The target is a serine protease from Tsukamurella.

Target sequence: MIVQPAGSAAMCQLGAILARGNGADQVRYAVVGKDCAAPVGTRIQDVDHKEDTLGTVAATVTGKDGAWSAVAVRLDDGAGFMLMSPPAVVRSGDDVGVHNTGETFRVSIDARGLLLLDGFSSPFGRSGASVFSTKGRLVGISAGTGSLAVPIAELIRTFAAMPGFDGVRLL

Starting minibinder: MNEILYEILEEFPTETLEEKLKDVREGRKYFDLRRMKLNPKAKEHFKEKGMSARETLESIEDTIKAVLEERRKQ

Computed backbone of the complex, before any changes:
């Protein structure tokens, strides 16, 4: 899904759904790409249905040494997003797919523990795409910088370290 | 019926599947399938069968129920 901040031409992808809490008190967050970075409180829209807001920017998360960033969007009640892919860890030499590319890419893991997807380019600034194993499990999101992707475990860990996001889990 | 989706959904904890089941049930009235981030293999399978959004949501619900039912037998 392609999303954008209200009033902006910037576009990014929704790559993961996180949840905090349970039952009626549960809060859900979409993880979207850095190209949708905007002030807290900015509305995020579906590019194809702009009358249907998805949620509101709640935080920007930055990886170690600024190597990557992503945006947490607090989803409106009843927004209805669902990720049907459980997480997985990949190793150097594994093949992965990136959402809507129709191709597979060979993974290498760099010294920072980030994924480099050989032959993948995130053209036109569409960060946040889901990265899937060959079995269709969620392994990460594209960072929007060259061939770089963020492992799903690092994404979750980095979000959980921020104030107010302790205990977030993949949904 | 959908073996691909069953294998994928088996990997989720029971609590998560129950949350997804609730969402799908509520979404049969409100969800556009475009708001669901489906596993690519499951998505291609539904597209090849020419399934409507309603038929797809029903298949997802039935598959979640099948996983949960199998777990209750243990």
């Amino acid at each position: 899904m392609i999303v954008q901040p209200a009033g902006s031409a910037a576009m990014c992808q929704l790559g993961a759904i996180l949840a905090r809490g349970n039952g009626a008190d549960q809060v859900r967050y979409a993880v979207v790409g850095k190209d949708c970075a905007a002030p807290v409180g900015t509305r995020i829209q579906d590019v194809d249905h702009k009358e249907d807001t998805l949620g509101t920017v709640a935080a920007t998360v930055t990886g170690k040494d600024g190597a990557w960033s992503a945006v947490a969007v607090r989803l409106d009640d009843g927004a209805g997003f669902m990720l049907m892919s459980p997480p997985a860890v990949v190793r150097s030499g594994d093949d992965v797919g990136v959402h809507n590319t129709g191709e597979t890419f060979r993974v290498s893991i760099d010294a920072r523990g980030l994924l480099l997807l050989d032959g993948f380019s995130s053209p036109f600034g569409r960060s946040g795409a889901s990265v899937f194993s060959t079995k269709g499990r969620l392994v990460g999101i594209s960072a929007g910088t060259g061939s770089l992707a963020v492992p799903i475990a690092e994404l979750i860990r980095t979000f959980a370290a921020m104030p107010g996001f302790d205990g977030v889990r993949l949904l | 019926m959908n073996e691909i989706l069953y294998e994928i959904l088996e990997e989720f904890p029971t609590e998560t599947l129950e949350e997804k089941l609730k969402d799908v049930r509520e979404g049969r009235k409100y969800f556009d399938l475009r708001r669901m981030k489906l596993n690519p293999k499951a998505k291609e399978h539904f597209k090849e069968k020419g399934m409507s959004a309603r038929e797809t949501l029903e298949s997802i619900e039935d598959t979640i129920k099948a996983v949960l039912e199998e777990r209750r037998k243990q």

Nothing here rests on binding measurements; all structures and effects are predictions.

The first step is G27V, in the binder's second helix, where Gly27 has no lasting contact with the target. Predicted binding is essentially unchanged. The valine finds no stable partner either, and the starting sequence remains the working design.

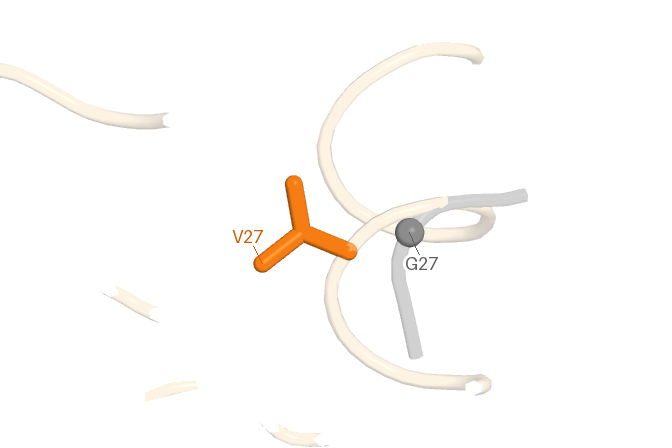
G27V, with no target residue near enough to draw; close-ups show old side chains in gray, new ones in orange and target residues in blue. Each close-up shows one of several predicted models, with close polar atoms joined by dashes; the text counts only contacts that most of the models share.

Next come E11L, M36P and N39Q together. Glu11, in the first helix, forms a salt bridge with the target's Arg137 and rests on Pro86. In the binder's long loop, Met36 lies against the target's Met82, and Asn39 hydrogen-bonds to Ser85 and the Gly136 backbone. Predicted affinity falls, and the swaps are dropped. The variant cannot be placed reliably on the target, so the cause is uncertain, though proline may distort a loop that pairs with the target's backbone.

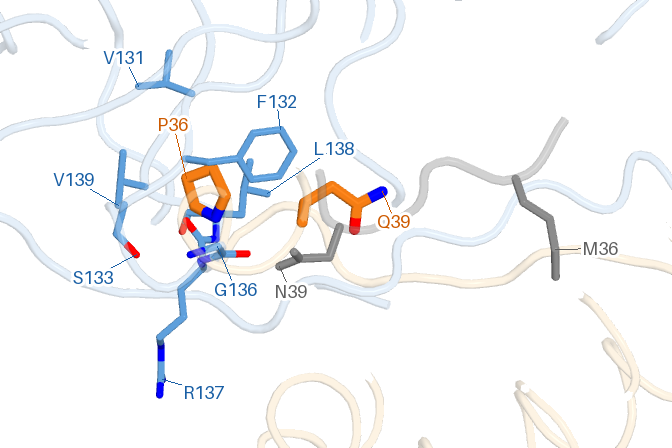
N39Q and M36P, laid onto the earlier pose near target Phe132, Gly136 and Arg137.

Another step combines E11I, F31S and K43Q. Besides the Glu11 salt bridge, little contact is at stake: binder Phe31 has no steady partner, and Lys43 only grazes the target's His99 and Asn100. Predicted binding stays about the same, and none is kept. Ile11 lies against Pro86 and Arg137, which suggests that nonpolar contact can stand in for the charge pair here.

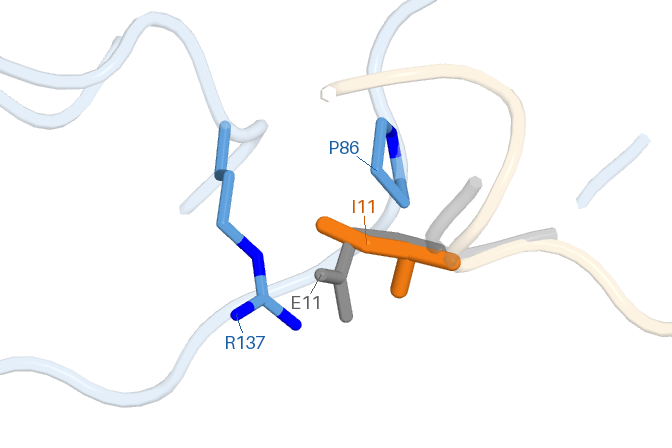
E11I beside target Pro86 and Arg137.

K37N alters the middle of the long loop. Binder Lys37 pairs its backbone with the target's Met82 and Met84, hydrogen-bonds to the Leu14 backbone and touches Leu83. The swap leaves predicted binding unchanged and is set aside. Asparagine reproduces these contacts, so the positive charge seems dispensable.

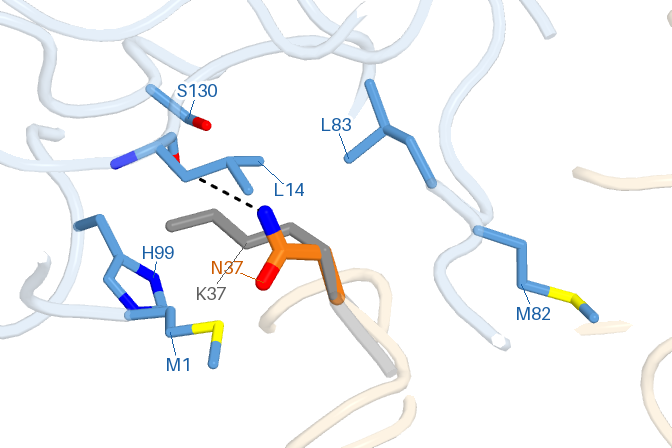
K37N among target Leu14, Met82, Leu83, His99 and Ser130.

M36V, N39P and K41Q follow. Binder Met36 and Asn39 sit at the target's Met82 and Ser85/Gly136 as before, while Lys41, in the third helix, bonds to the target's Thr134 backbone. Predicted affinity rises, and all three enter the working design. Val36 and Gln41 preserve the old contacts, and Pro39 trades hydrogen bonds for packing against Met84, Ser85 and Gly136. A stiffer loop might help, but no single swap can be credited.

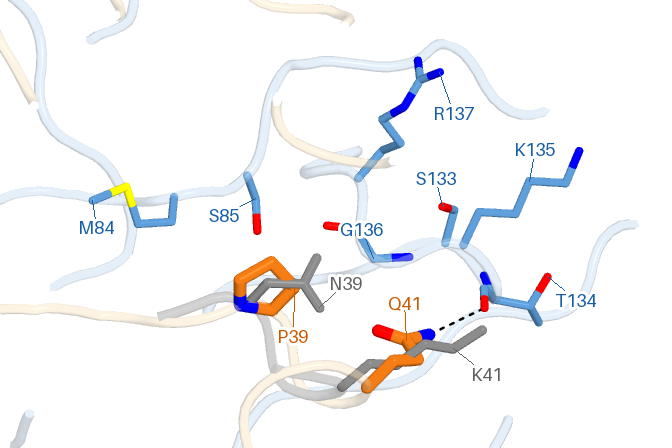
N39P and K41Q near target Met84, Ser85, Thr134 and Gly136.

The next step joins I8L, E19L and K37N. Binder Ile8 rests on the target's Pro86, Glu19 pairs with Arg169, and Lys37 now also bonds to Ser130. This combination is expected to enhance affinity and is carried forward. Leu8 reaches Gly136 as well as Pro86, Leu19 gives up the salt bridge to lie against Gln26, and Asn37 adds contact with His99. Since K37N alone was neutral earlier, the leucines are plausible contributors, although they are never tested separately.

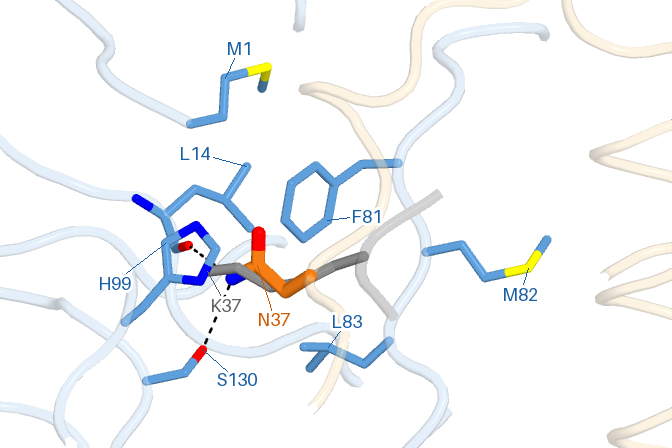
K37N with target Leu14, Phe81, Met82, His99 and Ser130.

E26K reverses a charge in the second helix, where binder Glu26 holds no steady contact. Predicted binding is improved, and the working design takes the lysine. It donates a hydrogen bond to the backbone of the target's Gly78. With the target's Asp77 next door, removing a negative charge may also help.

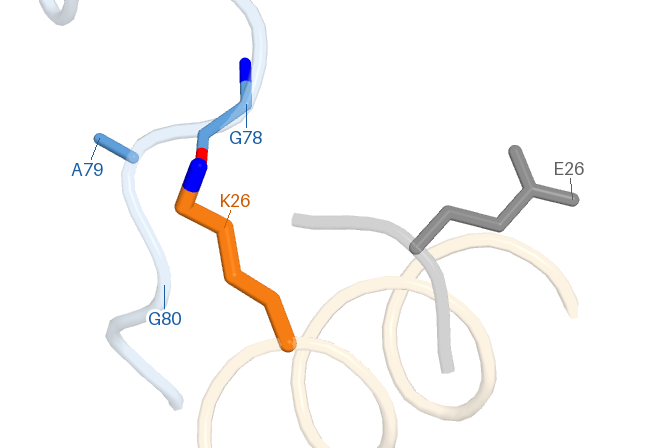
E26K near target Gly78, Ala79 and Gly80, with the old binder laid onto the new pose.

In the same helix, K20M replaces a lysine that hydrogen-bonds to the backbone of the target's Leu83. Predicted affinity falls sharply, so Lys20 stays. Methionine touches the target's Met84 but has no side-chain donor. Despite the greasy surroundings, this position apparently needs to satisfy a backbone carbonyl.

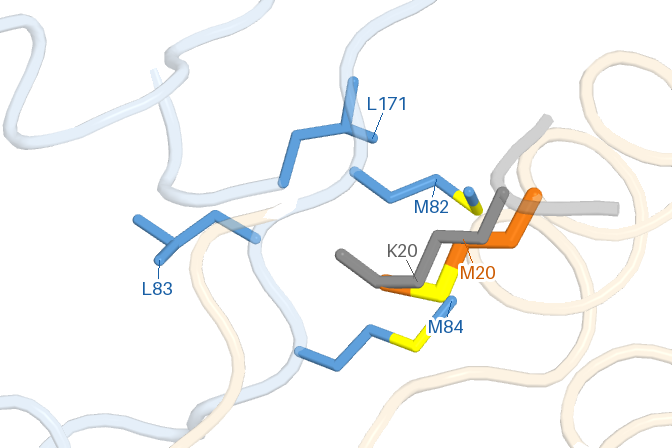
K20M beside target Met82, Leu83, Met84 and Leu171.

R35E turns to the long loop, where binder Arg35 forms salt bridges with the target's Asp46 and Asp52, touches Met1 and pairs its backbone with Met82. The swap is expected to reduce affinity greatly and is discarded. Glutamate retains contact only with Met1, and its negative charge is probably unwelcome near the aspartates.

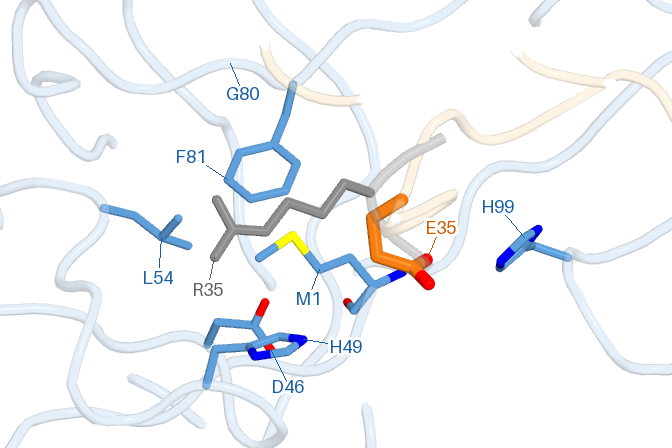
R35E near target Met1, Asp46, His49 and Gly80.

E11L, K26Y and Q41D are then tried together. The outgoing binder residues all make polar contacts: Glu11 with the target's Arg137, Lys26 with the Gly78 backbone and Gln41 with the Thr134 backbone. Predicted binding is reduced, and the working design stands. Leu11 and Tyr26 offer only packing, while Asp41 hardly reaches Thr134. Isoleucine was tolerated at 11, so the lost backbone hydrogen bonds are reasonable suspects, but the effects cannot be separated.

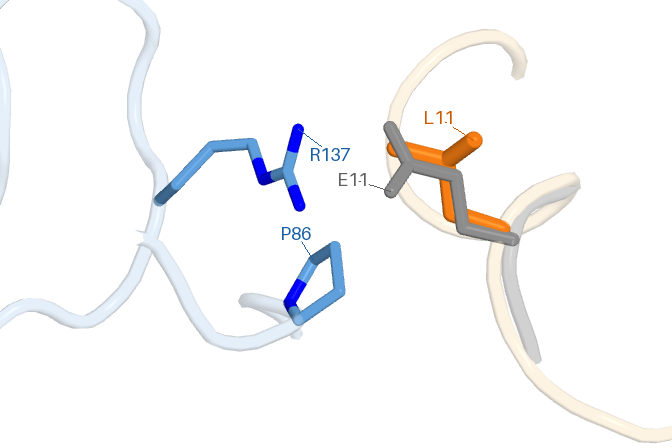
E11L beside target Pro86 and Arg137.

G27V returns on the current working design, where binder Gly27 still has no steady partner. This time predicted affinity rises substantially, and the swap is kept. Val27 packs against the target's Gly80, Phe81 and Met82, and binder Tyr30 gains a hydrogen bond to the target's Asp52. The intervening swaps have presumably seated the helix so that valine fills a gap it could not reach at first.

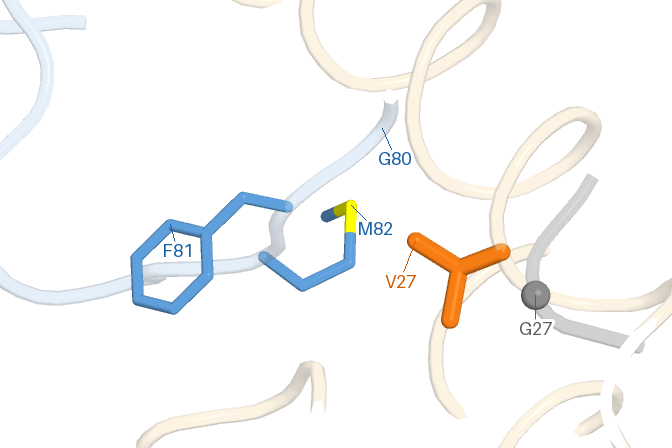
G27V with target Gly80, Phe81 and Met82.

P39N restores the original residue where binder Pro39 lies against the target's Phe132 and Gly136. Predicted binding is about the same, and proline stays. Asparagine touches the same residues, so the proline ring appears unnecessary in this setting.

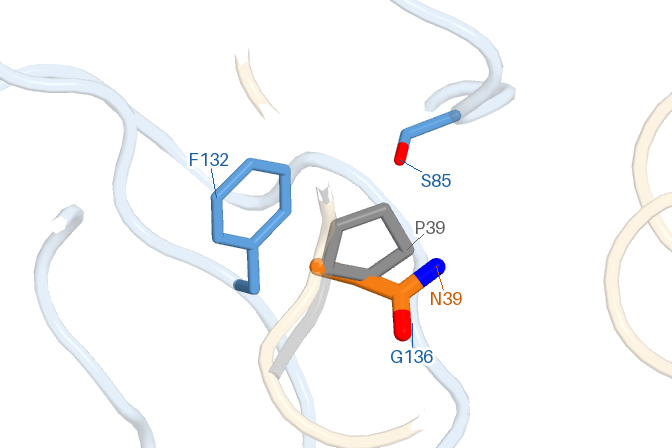
P39N near target Ser85, Phe132 and Gly136.

The following step makes K20R, R34Y and R35T. Binder Lys20 bonds to the backbones of the target's Leu83 and Leu171, Arg34 pairs with Asp48, and Arg35 engages Asp46 and the Gly80 backbone. Predicted affinity falls steeply, and all three are rejected. Arg20 preserves the lysine's hydrogen bonds, but Tyr34 and Thr35 lose their salt bridges and settle against the target's Met1. Binder Asp32 also ends up close to the target's Asp48, so the damage probably arises at this acidic patch.

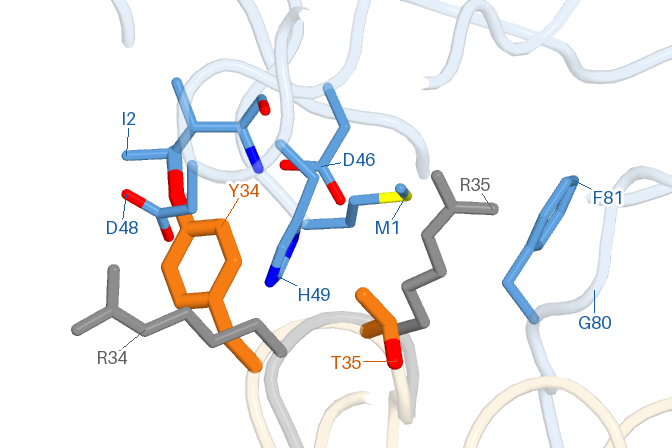
R35T and R34Y near target Met1, Asp46, Asp48 and His49.

R35N takes the same arginine alone, with its links to the target's Asp46 and Gly80. Predicted binding is effectively unchanged, and the working design keeps arginine. Asparagine hydrogen-bonds to Asp46, His49 and the Gly80 backbone, suggesting that a well-placed neutral amide can replace the charge.

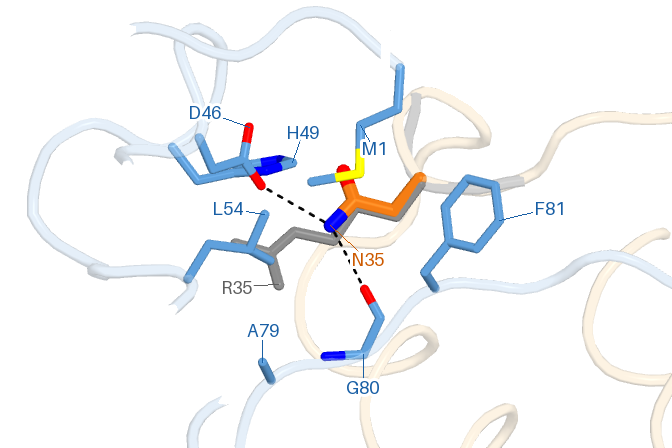
R35N among target Asp46, His49 and Gly80.

R35M puts a nonpolar side chain in place of that Asp46-bound arginine. A large reduction in affinity is expected, and the swap is dropped. Methionine packs against the target's Met1 and Gly80 and retains the backbone pairing with Met82, but loses the bonds to Asp46 and Gly80. Glutamate and threonine lacked them too, so hydrogen bonding to these partners likely matters more than length.

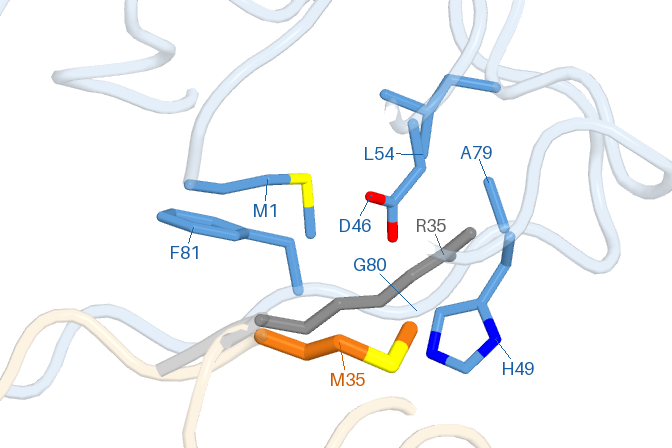
R35M near target Met1, Asp46 and Gly80.

N37S shortens binder Asn37, which hydrogen-bonds to the target's His99, Ser130 and the backbones of Met1 and Leu14, and touches Phe81. Predicted binding is strongly reduced, so asparagine stays. Serine keeps the backbone pairing with Met82 and touches Leu83, but seems too short for the polar partners that lysine and asparagine can reach.

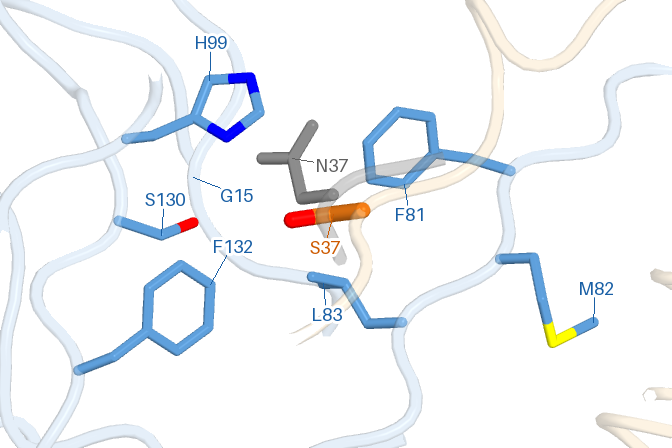
N37S among target Phe81, Met82, Leu83, His99 and Ser130.

The best design overall emerges from the second G27V step and carries I8L, E19L, E26K, G27V, M36V, K37N, N39P and K41Q. Its interface is modelled with confidence, and its predicted affinity is far above that of the start.

Final sequence: MNEILYELLEEFPTETLELKLKDVRKVRKYFDLRRVNLPPQAKEHFKEKGMSARETLESIEDTIKAVLEERRKQ

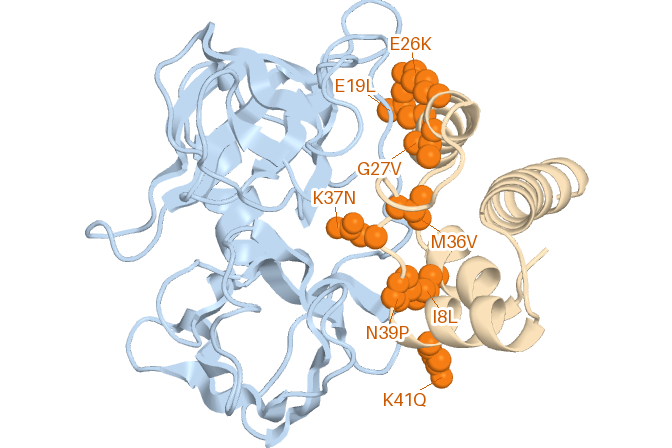
The final complex, with the target pale blue, the binder pale orange and changed side chains as orange spheres.

The predictions favor a binder that covers the target's Gly80 to Pro86 stretch with nonpolar side chains. Leu5, Leu8, Leu9, Phe12, Val24, Val36, Leu38 and Ile60 do this, joined by Val27, whose benefit depends on the surrounding design. The long loop should also pair its backbone with the target's Met82.

Around that packing, the models prefer well-placed hydrogen-bond donors: lysine at binder position 20 for the Leu83 and Leu171 backbones, lysine at 26 for the backbone around Gly78, arginine or asparagine at 35 for Asp46 and Gly80, and asparagine or lysine at 37 for Leu14 and Ser130. Position 39 accepts proline or asparagine. The changes to avoid are methionine at 20 or 35, an acid at 35 and a residue as short as serine at 37, each of which is predicted to cost much affinity.